Nanobody swaps against a VRR-NUC domain-containing protein

The target is a VRR-NUC domain-containing protein from the Parcubacteria group.

Target sequence: MEKDYGWSRGEESEEKVCQVLEELKTEGKIKNFGRNLKFYQEDLSGRDVLITTNNDKVIWLQIKSSLNPIEKEKYRRKGIHYLGGVREKTPEEIKKEILGFLATEKQKN

Starting nanobody (both chains are numbered sequentially): QVQLVESGGGLVQPGGSLRLSCAASRSLLDFVAVGWYRQAPGKERESVASHVPEGITNYADSVKGRFTISRDNAKNTVYLQMNSLKPEDTAVYYCTTVDLSTFQESWGQGTQVTVSS

The two are predicted to dock like this:
């Protein structure tokens, strides 16, 4: 039996989304993104990734391999963008959703 | 590049209070995090307190209820109010920032806090 070298469904989903974020950064659609930042404790967030936008806004992203409507609503109430069902999404679908989050944040006053 | 200058350290008796200040050379709005680390002799640096976007503050368990981080964006200054000081709080305290665009960490030179009778 082959052993998983520490990968989990969450880690695979996070990596998939970060590859899309790297493309967006290279394309100039976001300023930067980061995960595993030292200044956060896991329990404070449900905040897997930080995105900084080109207009210096911060977007927090929660990434889940599966879709859970109850969790989606929980994070919406906290102002965290929920990106669920990542296991079943193509990179283009993920990109479209992230661009949607960016558009929503750009429109806020 | 940011310059961070700490002040307010010193010698204090157990149970005493100190207020540390950190003056930044740039707007605090340029950072996704500002905070304080400390390093006691022979130990690794540890996070003491941090202030991050959305008004979230984090504290080490050993200082909760005794220390308070705050900021004054108009003065580009971060504060650490330290109450009920104990000998184990003796350390060099460093102001830190994390750049919003690059996530690069910047550190001040530190200010010594000594709690001793």
């Amino acid at each position: 039996m082959e052993k998983d070298y520490g990968w989990s469904r969450g880690e695979e989903s996070e990596e998939k989304v970060c590859q899309v974020l790297e493309e967006l950064k290279t394309e100039g659609k976001i300023k930067n993104f980061g995960r595993n930042l030292k200044f956060y404790q896991e329990d404070l967030s449900g905040r897997d990734v930080l995105i900084t936008t080109n207009n210096d806004k911060v977007i927090w992203l929660q990434i889940k391999s599966s879709l859970n409507p109850i969790e989606k609503e929980k994070y919406r109430r906290k102002g965290i963008h929920y990106l669920g069902g990542v296991r079943e999404k193509t990179p283009e679908e993920i990109k479209k959703e992230i661009l949607g989050f960016l558009a929503t944040e750009k429109q806020k006053n | 590049q940011v310059q961070l200058v700490e002040s307010g350290g010193g010698l204090v008796q157990p149970g005493g209070s100190l207020r540390l200040s950190c003056a930044a050379s740039r707007s605090l709005l340029d950072f996704v995090a500002v905070g304080w680390y400390r390093q006691a002799p022979g130990k690794e640096r540890e996070s003491v307190a941090s202030h991050v976007p959305e008004g979230i503050t984090n504290y080490a368990d050993s200082v909760k209820g005794r220390f308070t981080i705050s900021r004054d964006n108009a003065k580009n200054t971060v504060y650490l109010q330290m109450n009920s000081l104990k000998p184990e709080d003796t350390a060099v305290y460093y102001c830190t920032t994390v750049d919003l665009s690059t996530f690069q960490e910047s550190w001040g030179q530190g200010t010594q806090v000594t709690v001793s009778s």

Every structure and effect described here is a computed prediction, and no binding has been measured.

1. Q: The starting nanobody is the first template, and it has no reliable placement on the target, so I56 in its CDR2 has no known partners. What does I56->P do?
A: The swap is predicted to weaken binding. The placement stays uncertain, leaving no contacts to explain the loss, and the template is unchanged.

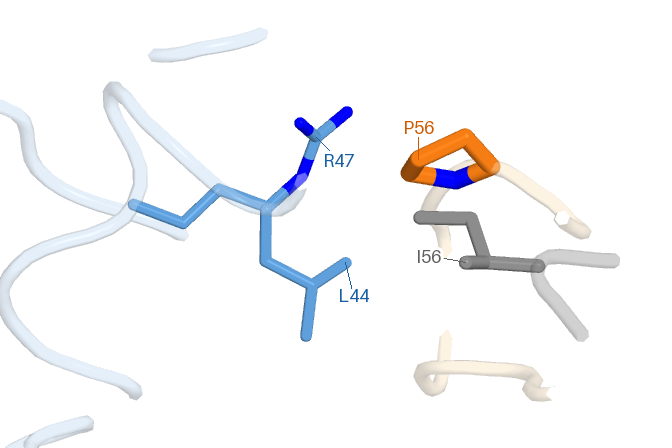
I56->P is shown with target L44 and R47, with the old side chain gray, the new one orange and target residues blue. Dashes in these pictures mark polar contacts in a single prediction; the discussion ignores those that don't recur across predictions.

2. Q: G55, also in CDR2, has no side chain and no established contacts. How does G55->F fare?
A: Predicted affinity rises, and this candidate becomes the template. The nanobody now takes a defined position, with F55 against V58 and W60 on a target strand. The ring probably anchors CDR2 by covering a hydrophobic patch that glycine cannot.

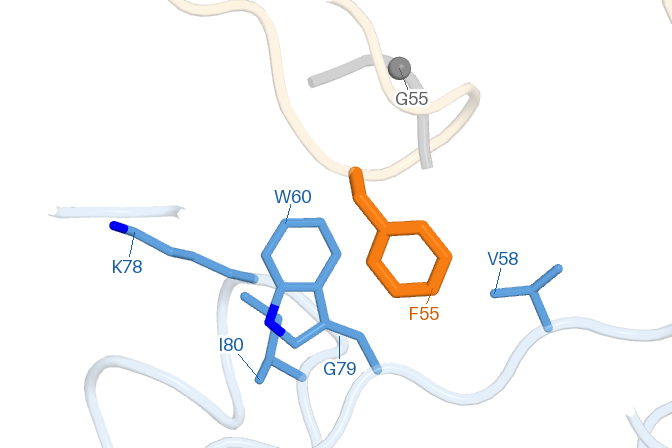
G55->F is shown with target V58, W60, K78, G79 and I80, the old binder laid onto the new pose.

3. Q: Binder F55 rests on target V58 and W60, while F103 in CDR3 lies against target N32, F33, G34, L37 and L50. What follows from F55->Y with F103->M?
A: The pair is predicted to destabilize the complex and is dropped. The nanobody binds in a different orientation: Y55 hydrogen-bonds to the backbone of target D43 and contacts L44 and R47, while M103 reaches only target L37. The new hydroxyl may favor a more polar site, but neither swap can be blamed alone.

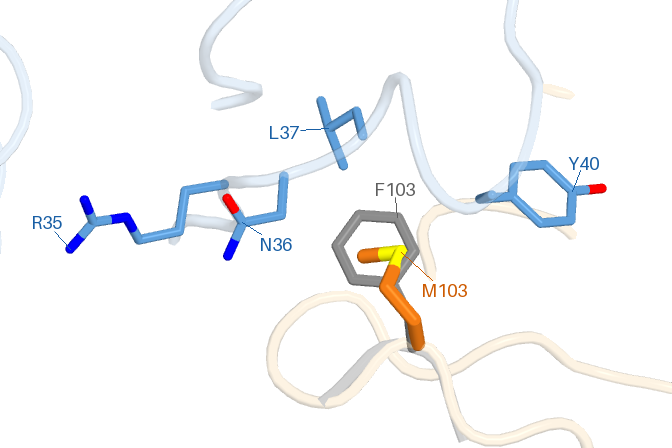
F103->M is shown with target R35, N36, L37 and Y40, the old binder laid onto the new pose.

4. Q: L100 in CDR3 contacts target T52 and D56 and makes a backbone hydrogen bond to T52. What is the effect of L100->Y?
A: Predicted affinity falls, so the template stands. Y100 spreads over target T52, D56, K57 and V58 and hydrogen-bonds to the K57 backbone, and binder F103 gains target T52. However, the backbone bond to T52 disappears, as does the bond from binder S101 to target K31. In this setting, the larger ring may pull CDR3 out of alignment with the strand.

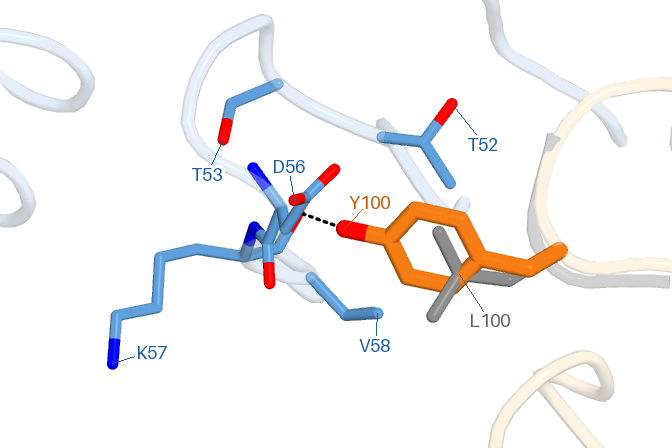
L100->Y is shown with target T52, T53, D56, K57 and V58.

5. Q: In CDR3, T96 touches target F39, and F103 covers the target's N32 to G34 strand along with L37 and L50. What happens with T96->S and F103->L?
A: Together they are predicted to weaken binding, and neither is kept. The nanobody no longer has a dependable position. Both swaps trim nonpolar surface, which may loosen the fit, though their separate effects are unknown.

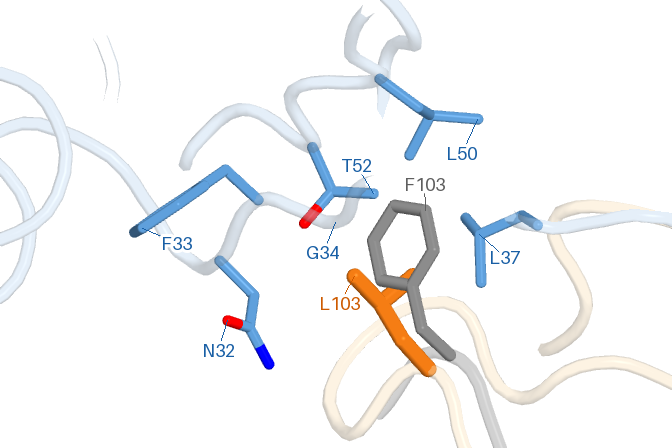
F103->L is shown with target N32, F33, G34, L37, L50 and T52.

6. Q: G35 in CDR1 only grazes target F39. What does G35->Y do?
A: Predicted affinity is essentially unchanged, and the template keeps glycine. The nanobody shifts, Y35 brushes target L37 and K38, and binder F103 loses target L37. The ring seems to be accommodated without finding a useful partner.

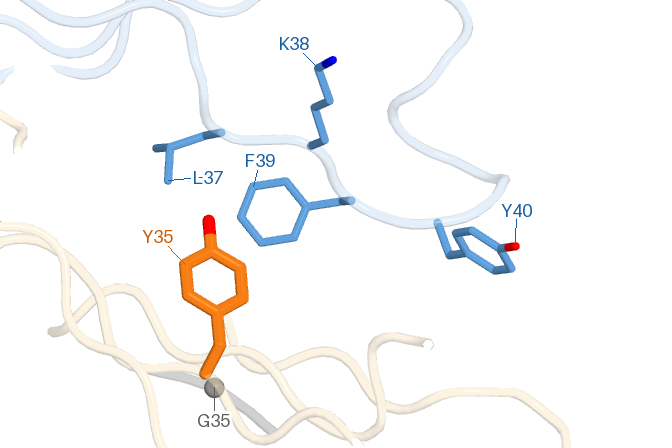
G35->Y is shown with target L37, K38, F39 and Y40.

7. Q: S50 in CDR2 contacts target F39 and hydrogen-bonds to its backbone, and binder T96 also touches F39. S101 in CDR3 hydrogen-bonds to target K31 and, through its backbone, to target N32. How do S50->D, T96->I and S101->N fare together?
A: This candidate is predicted to destabilize the complex and is set aside. D50 stays against target F39 without the hydrogen bond, I96 hardly reaches F39, and N101 keeps only the backbone bond to target N32. These losses may add up, but no single swap is isolated.

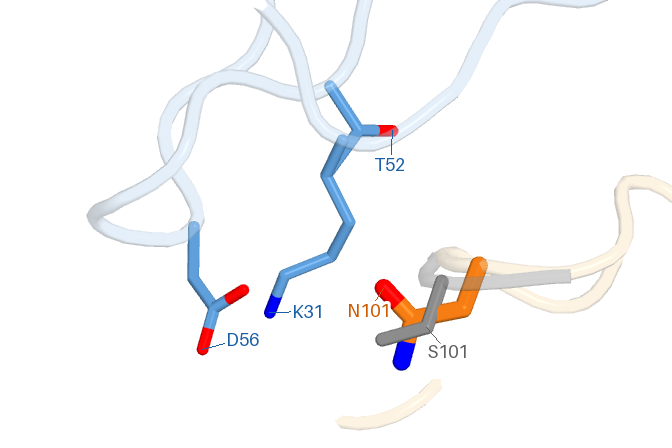
S101->N is shown with target K31, T52 and D56.

8. Q: Binder S50 has both a contact and a hydrogen bond with target F39. What comes of S50->R alone?
A: The swap leaves predicted binding about where it was and is not adopted. R50 lies against target F39 but makes no hydrogen bond to it. Either that bond matters little or arginine's longer chain makes up for it.

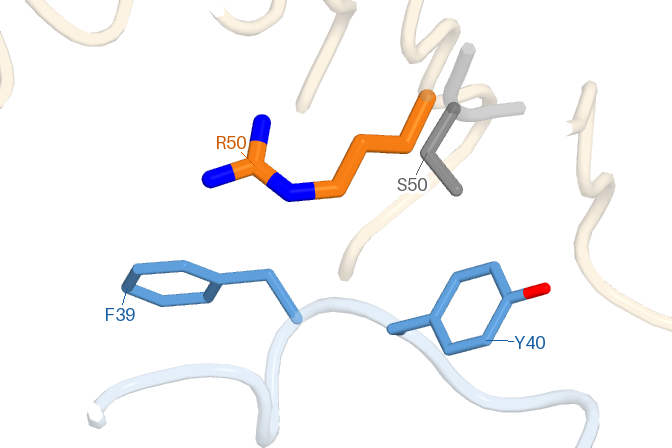
S50->R is shown with target F39 and Y40.

9. Q: Binder G35 sits just within reach of target F39, and L100 contacts target T52 and D56, with a backbone bond to T52. What do G35->E and L100->F do?
A: Predicted affinity falls sharply, and the template stays. No reliable binding position remains. A charge beside the target's aromatic loop could be costly, as could a ring at binder position 100, but the pair cannot separate them.

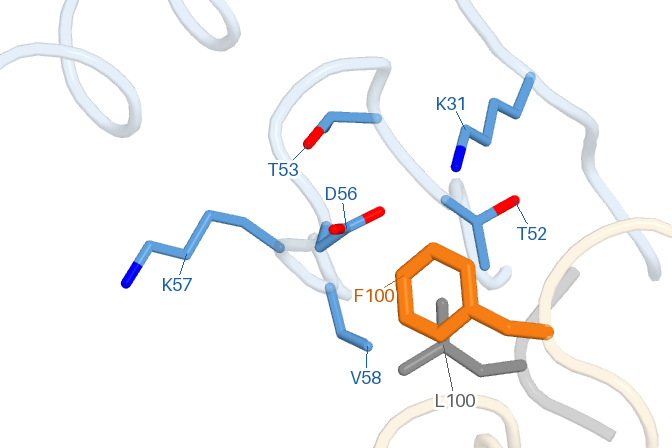
L100->F is shown with target K31, T52, T53, D56, K57 and V58.

10. Q: T57 in CDR2 has no lasting contact with the target. What is the result of T57->P?
A: It is predicted to weaken binding greatly and is rejected. The nanobody's placement becomes uncertain. Direct contacts do not explain this, though proline restricts the backbone and may bend this version of CDR2 unfavorably.

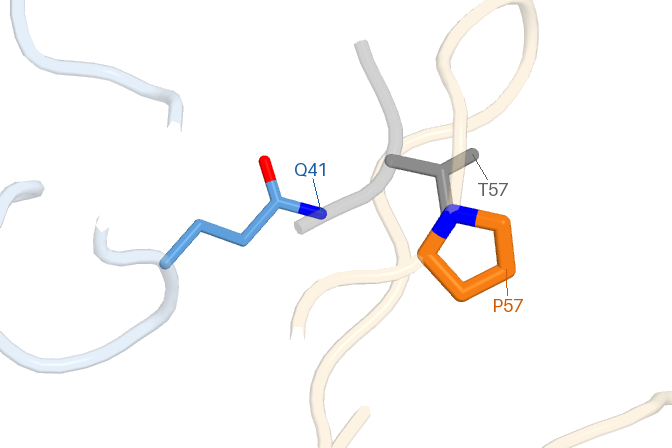
T57->P is shown with target Q41.

11. Q: Binder G35 makes only a glancing contact with target F39. How does G35->S fare?
A: Predicted affinity drops, so glycine stays. The model no longer settles on one arrangement of the complex. Size alone is an unlikely cause, since tyrosine is tolerated here, and the contacts offer no explanation.

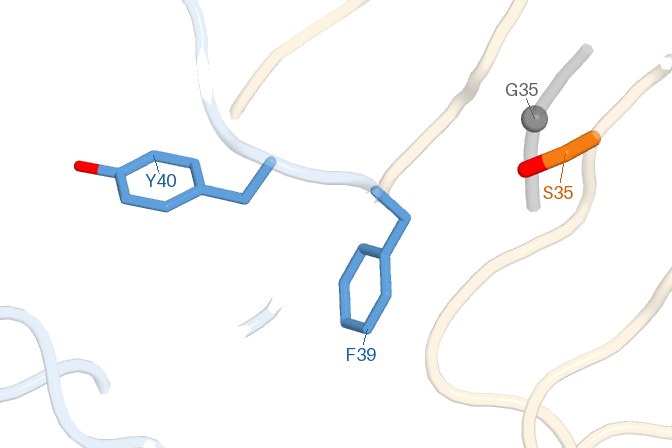
G35->S is shown with target F39 and Y40.

12. Q: The backbones of binder L100 and S101 hydrogen-bond to target T52 and N32, respectively. L100 also contacts target D56, and S101 bonds to target K31. What follows from L100->P with S101->V?
A: The pair is predicted to destabilize the complex severely and is discarded. The binding position is lost. Proline has no backbone NH and valine has no hydroxyl, so either could disrupt the hydrogen bonding between CDR3 and the target's strands.

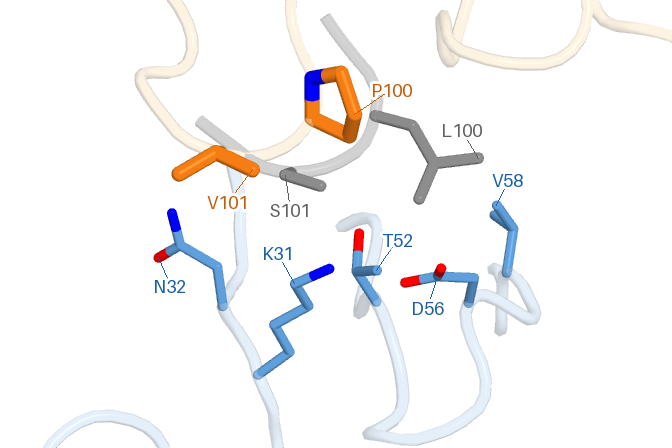
L100->P and S101->V are shown with target K31, N32, T52, D56 and V58, the candidate laid onto the template's pose.

13. Q: V32 in CDR1 touches target V58, binder F55 rests on target V58 and W60, and V98 in CDR3 skims target L37. What happens with V32->I, F55->I and V98->T?
A: Predicted affinity falls steeply, and none is carried forward. The candidate cannot be placed with confidence. Losing the ring that first anchored the nanobody is a plausible cause, although the other two swaps may contribute.

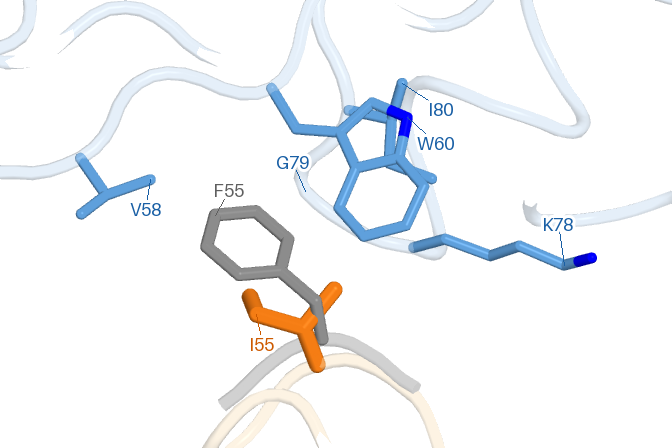
F55->I is shown with target V58, W60, K78, G79 and I80, the candidate laid onto the template's pose.

14. Q: Binder G35 lies at the fringe of target F39. What does G35->D do by itself?
A: A large weakening of binding is predicted, and the template holds. The complex has no well-defined arrangement. Both candidates with an acid here fare very poorly, which suggests that negative charge is hard to accommodate near the target's aromatic loop or within the nanobody's own fold.

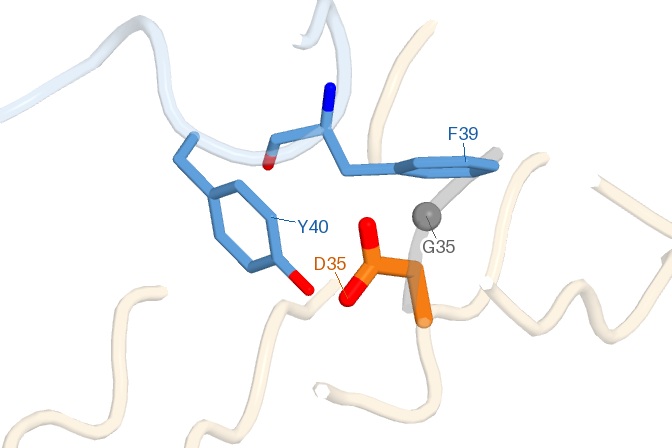
G35->D is shown with target F39 and Y40.

15. Q: V34 in CDR1 grazes target F39, binder S50 contacts and hydrogen-bonds to F39, and binder F55 lies on target V58 and W60. How do V34->A, S50->K and F55->L fare?
A: The three are predicted to weaken binding and are not kept. The nanobody takes another orientation, with A34 making no steady contact and K50 touching target Y40 and hydrogen-bonding to Q41. L55 meets target L44, R47 and W60. Every candidate that replaces F55 changes or loses the pose, hinting that this ring sets the orientation, though each carries other swaps too.

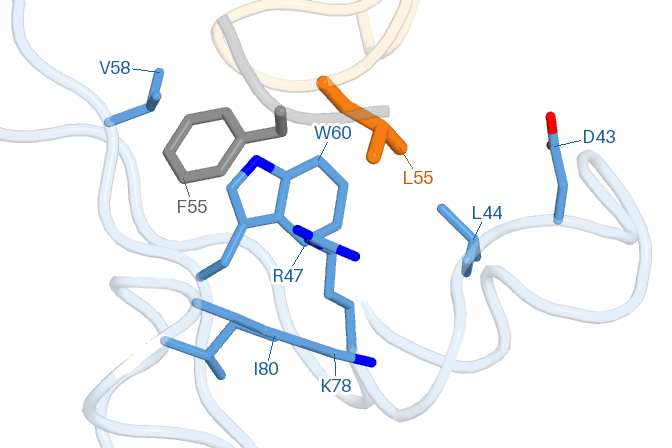
F55->L is shown with target D43, L44, R47, V58, W60, K78 and I80.

16. Q: Binder V32 touches target V58, and binder S50 sits against target F39, bonded to its backbone. What is the effect of V32->L with S50->N?
A: Predicted affinity declines, leaving the template as it is. No trustworthy pose emerges. Since binder position 50 tolerates arginine, leucine may be the poorer fit, but that swap is not tested alone.

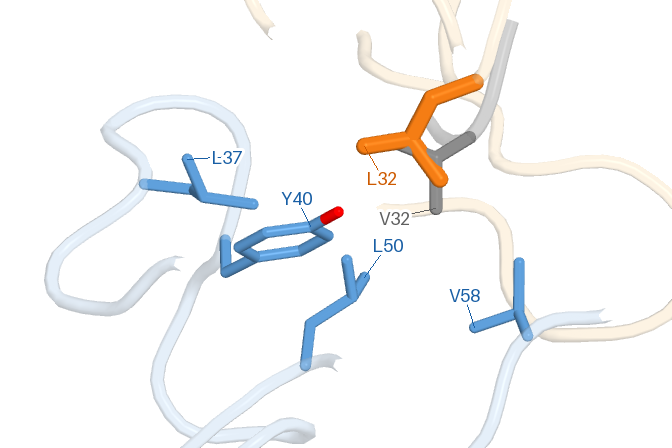
V32->L is shown with target L37, Y40, L50 and V58.

17. Q: P53 and T57 in CDR2 have no steady target partners, while binder L100 contacts target T52 and D56 and makes a backbone bond to T52. What do P53->K, T57->P and L100->Y do together?
A: The combination is predicted to stabilize the complex and becomes the template. K53 hydrogen-bonds to the backbone of target D56 and contacts V58, while P57 stays clear of the target. Y100 touches target K31, T52 and D56, hydrogen-bonds to the backbones of T53 and K57, and this time keeps the backbone bond to T52. Binder E54 gains a contact and a hydrogen bond with target V58, and binder V32 moves from target V58 to T52. Binder I56 loses target W60, and binder S101 loses its bond to target K31. T57->P and L100->Y each do harm alone, so the gain depends on context: moving the proline and adding lysine may reshape CDR2 so that both loops seat well.

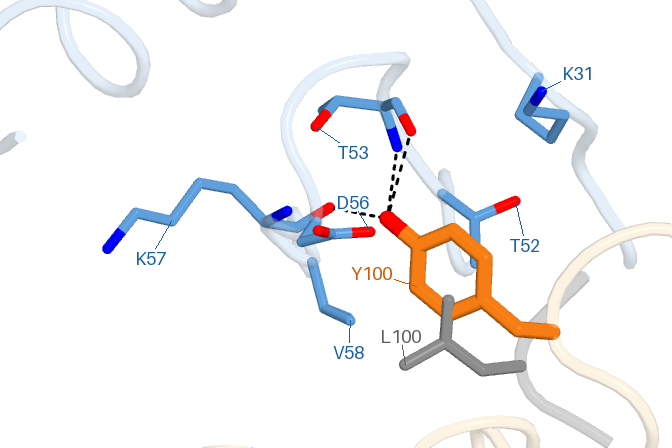
L100->Y is shown with target K31, T52, T53, D56, K57 and V58.

18. Q: In the current template, binder V98 touches target F39, and binder F103 covers target N32, F33, G34, L37 and T52. What follows from V98->L with F103->M?
A: Predicted affinity rises, and both swaps enter the template. L98 contacts target L37 and Y40, while M103 lies along target N32, F33 and G34 and reaches L50. Binder A33 moves from target F39 to Y40, binder S47 gains F39, and binder V32 regains target V58. Hydrogen bonds from binder Y37 to target K38 and from binder E54 to target V58 are lost. The longer leucine and flexible methionine probably share this nonpolar surface better, though neither can be credited separately.

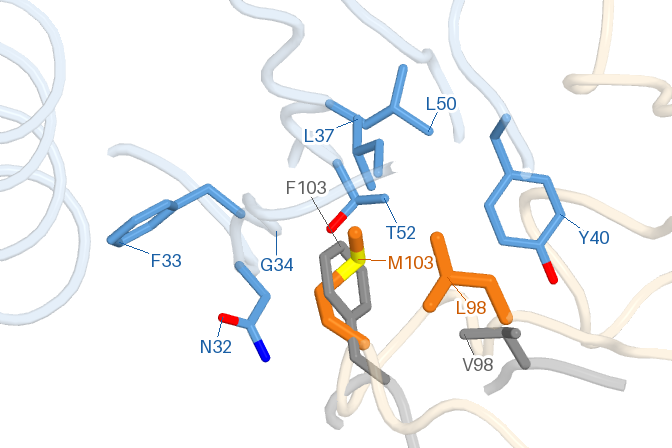
F103->M and V98->L are shown with target N32, F33, G34, L37, Y40, L50 and T52.

19. Q: T102 in CDR3 makes a backbone hydrogen bond to target N32. How does T102->M fare?
A: The swap is predicted to weaken binding, so threonine stays. M102 only brushes target N32, and the bond is gone. Threonine's branched side chain favors an extended backbone, which may help hold CDR3 against the target strand.

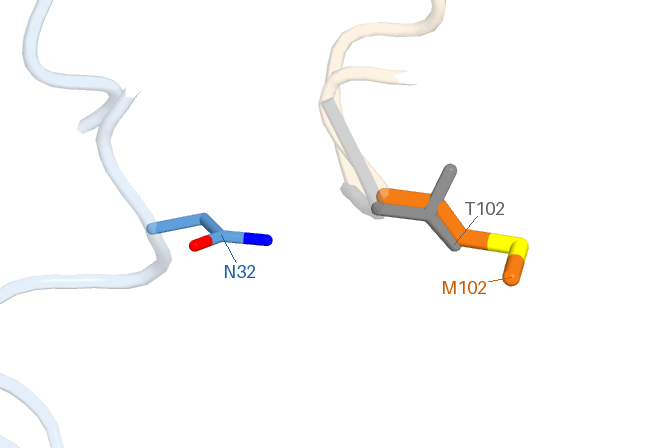
T102->M is shown with target N32.

The best design is candidate 18, which carries P53->K, G55->F, T57->P, V98->L, L100->Y and F103->M. It has a confidently modelled interface and is predicted to bind far more strongly than the start.

Final sequence: QVQLVESGGGLVQPGGSLRLSCAASRSLLDFVAVGWYRQAPGKERESVASHVKEFIPNYADSVKGRFTISRDNAKNTVYLQMNSLKPEDTAVYYCTTLDYSTMQESWGQGTQVTVSS

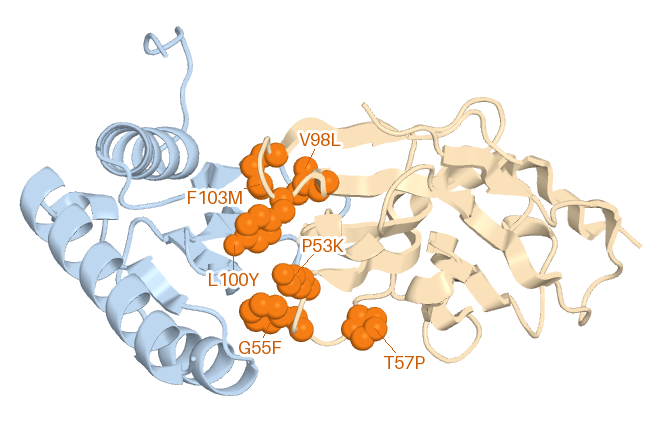
The final complex is shown with the target pale blue, the binder pale orange and side chains that differ from the start as orange spheres.

The predictions favor a binder that covers the target's hydrophobic strand surface and its L37 to Y40 loop. In CDR2, they favor phenylalanine at 55, the only swap that helps alone, which ends up against target W60, G79 and I80. Beside it, binder V52 covers target L50 and W60, and K53 forms a salt bridge with target D56.

In CDR3, they favor tyrosine at 100, hydrogen-bonded around target T52 to K57, with S101 and T102 holding backbone bonds to target N32. Flexible nonpolar side chains suit binder positions 98 and 103 as a pair. Target F39 is held by framework Y37, R45 and S47, and target Y40 by binder A33, S50, T96 and L98.

The predictions argue against serine or an acid at binder position 35, methionine at 102, and combinations that replace F55 or disturb CDR3's backbone bonds. Proline at 57 and tyrosine at 100 are favored only together with K53, so neither should be added alone.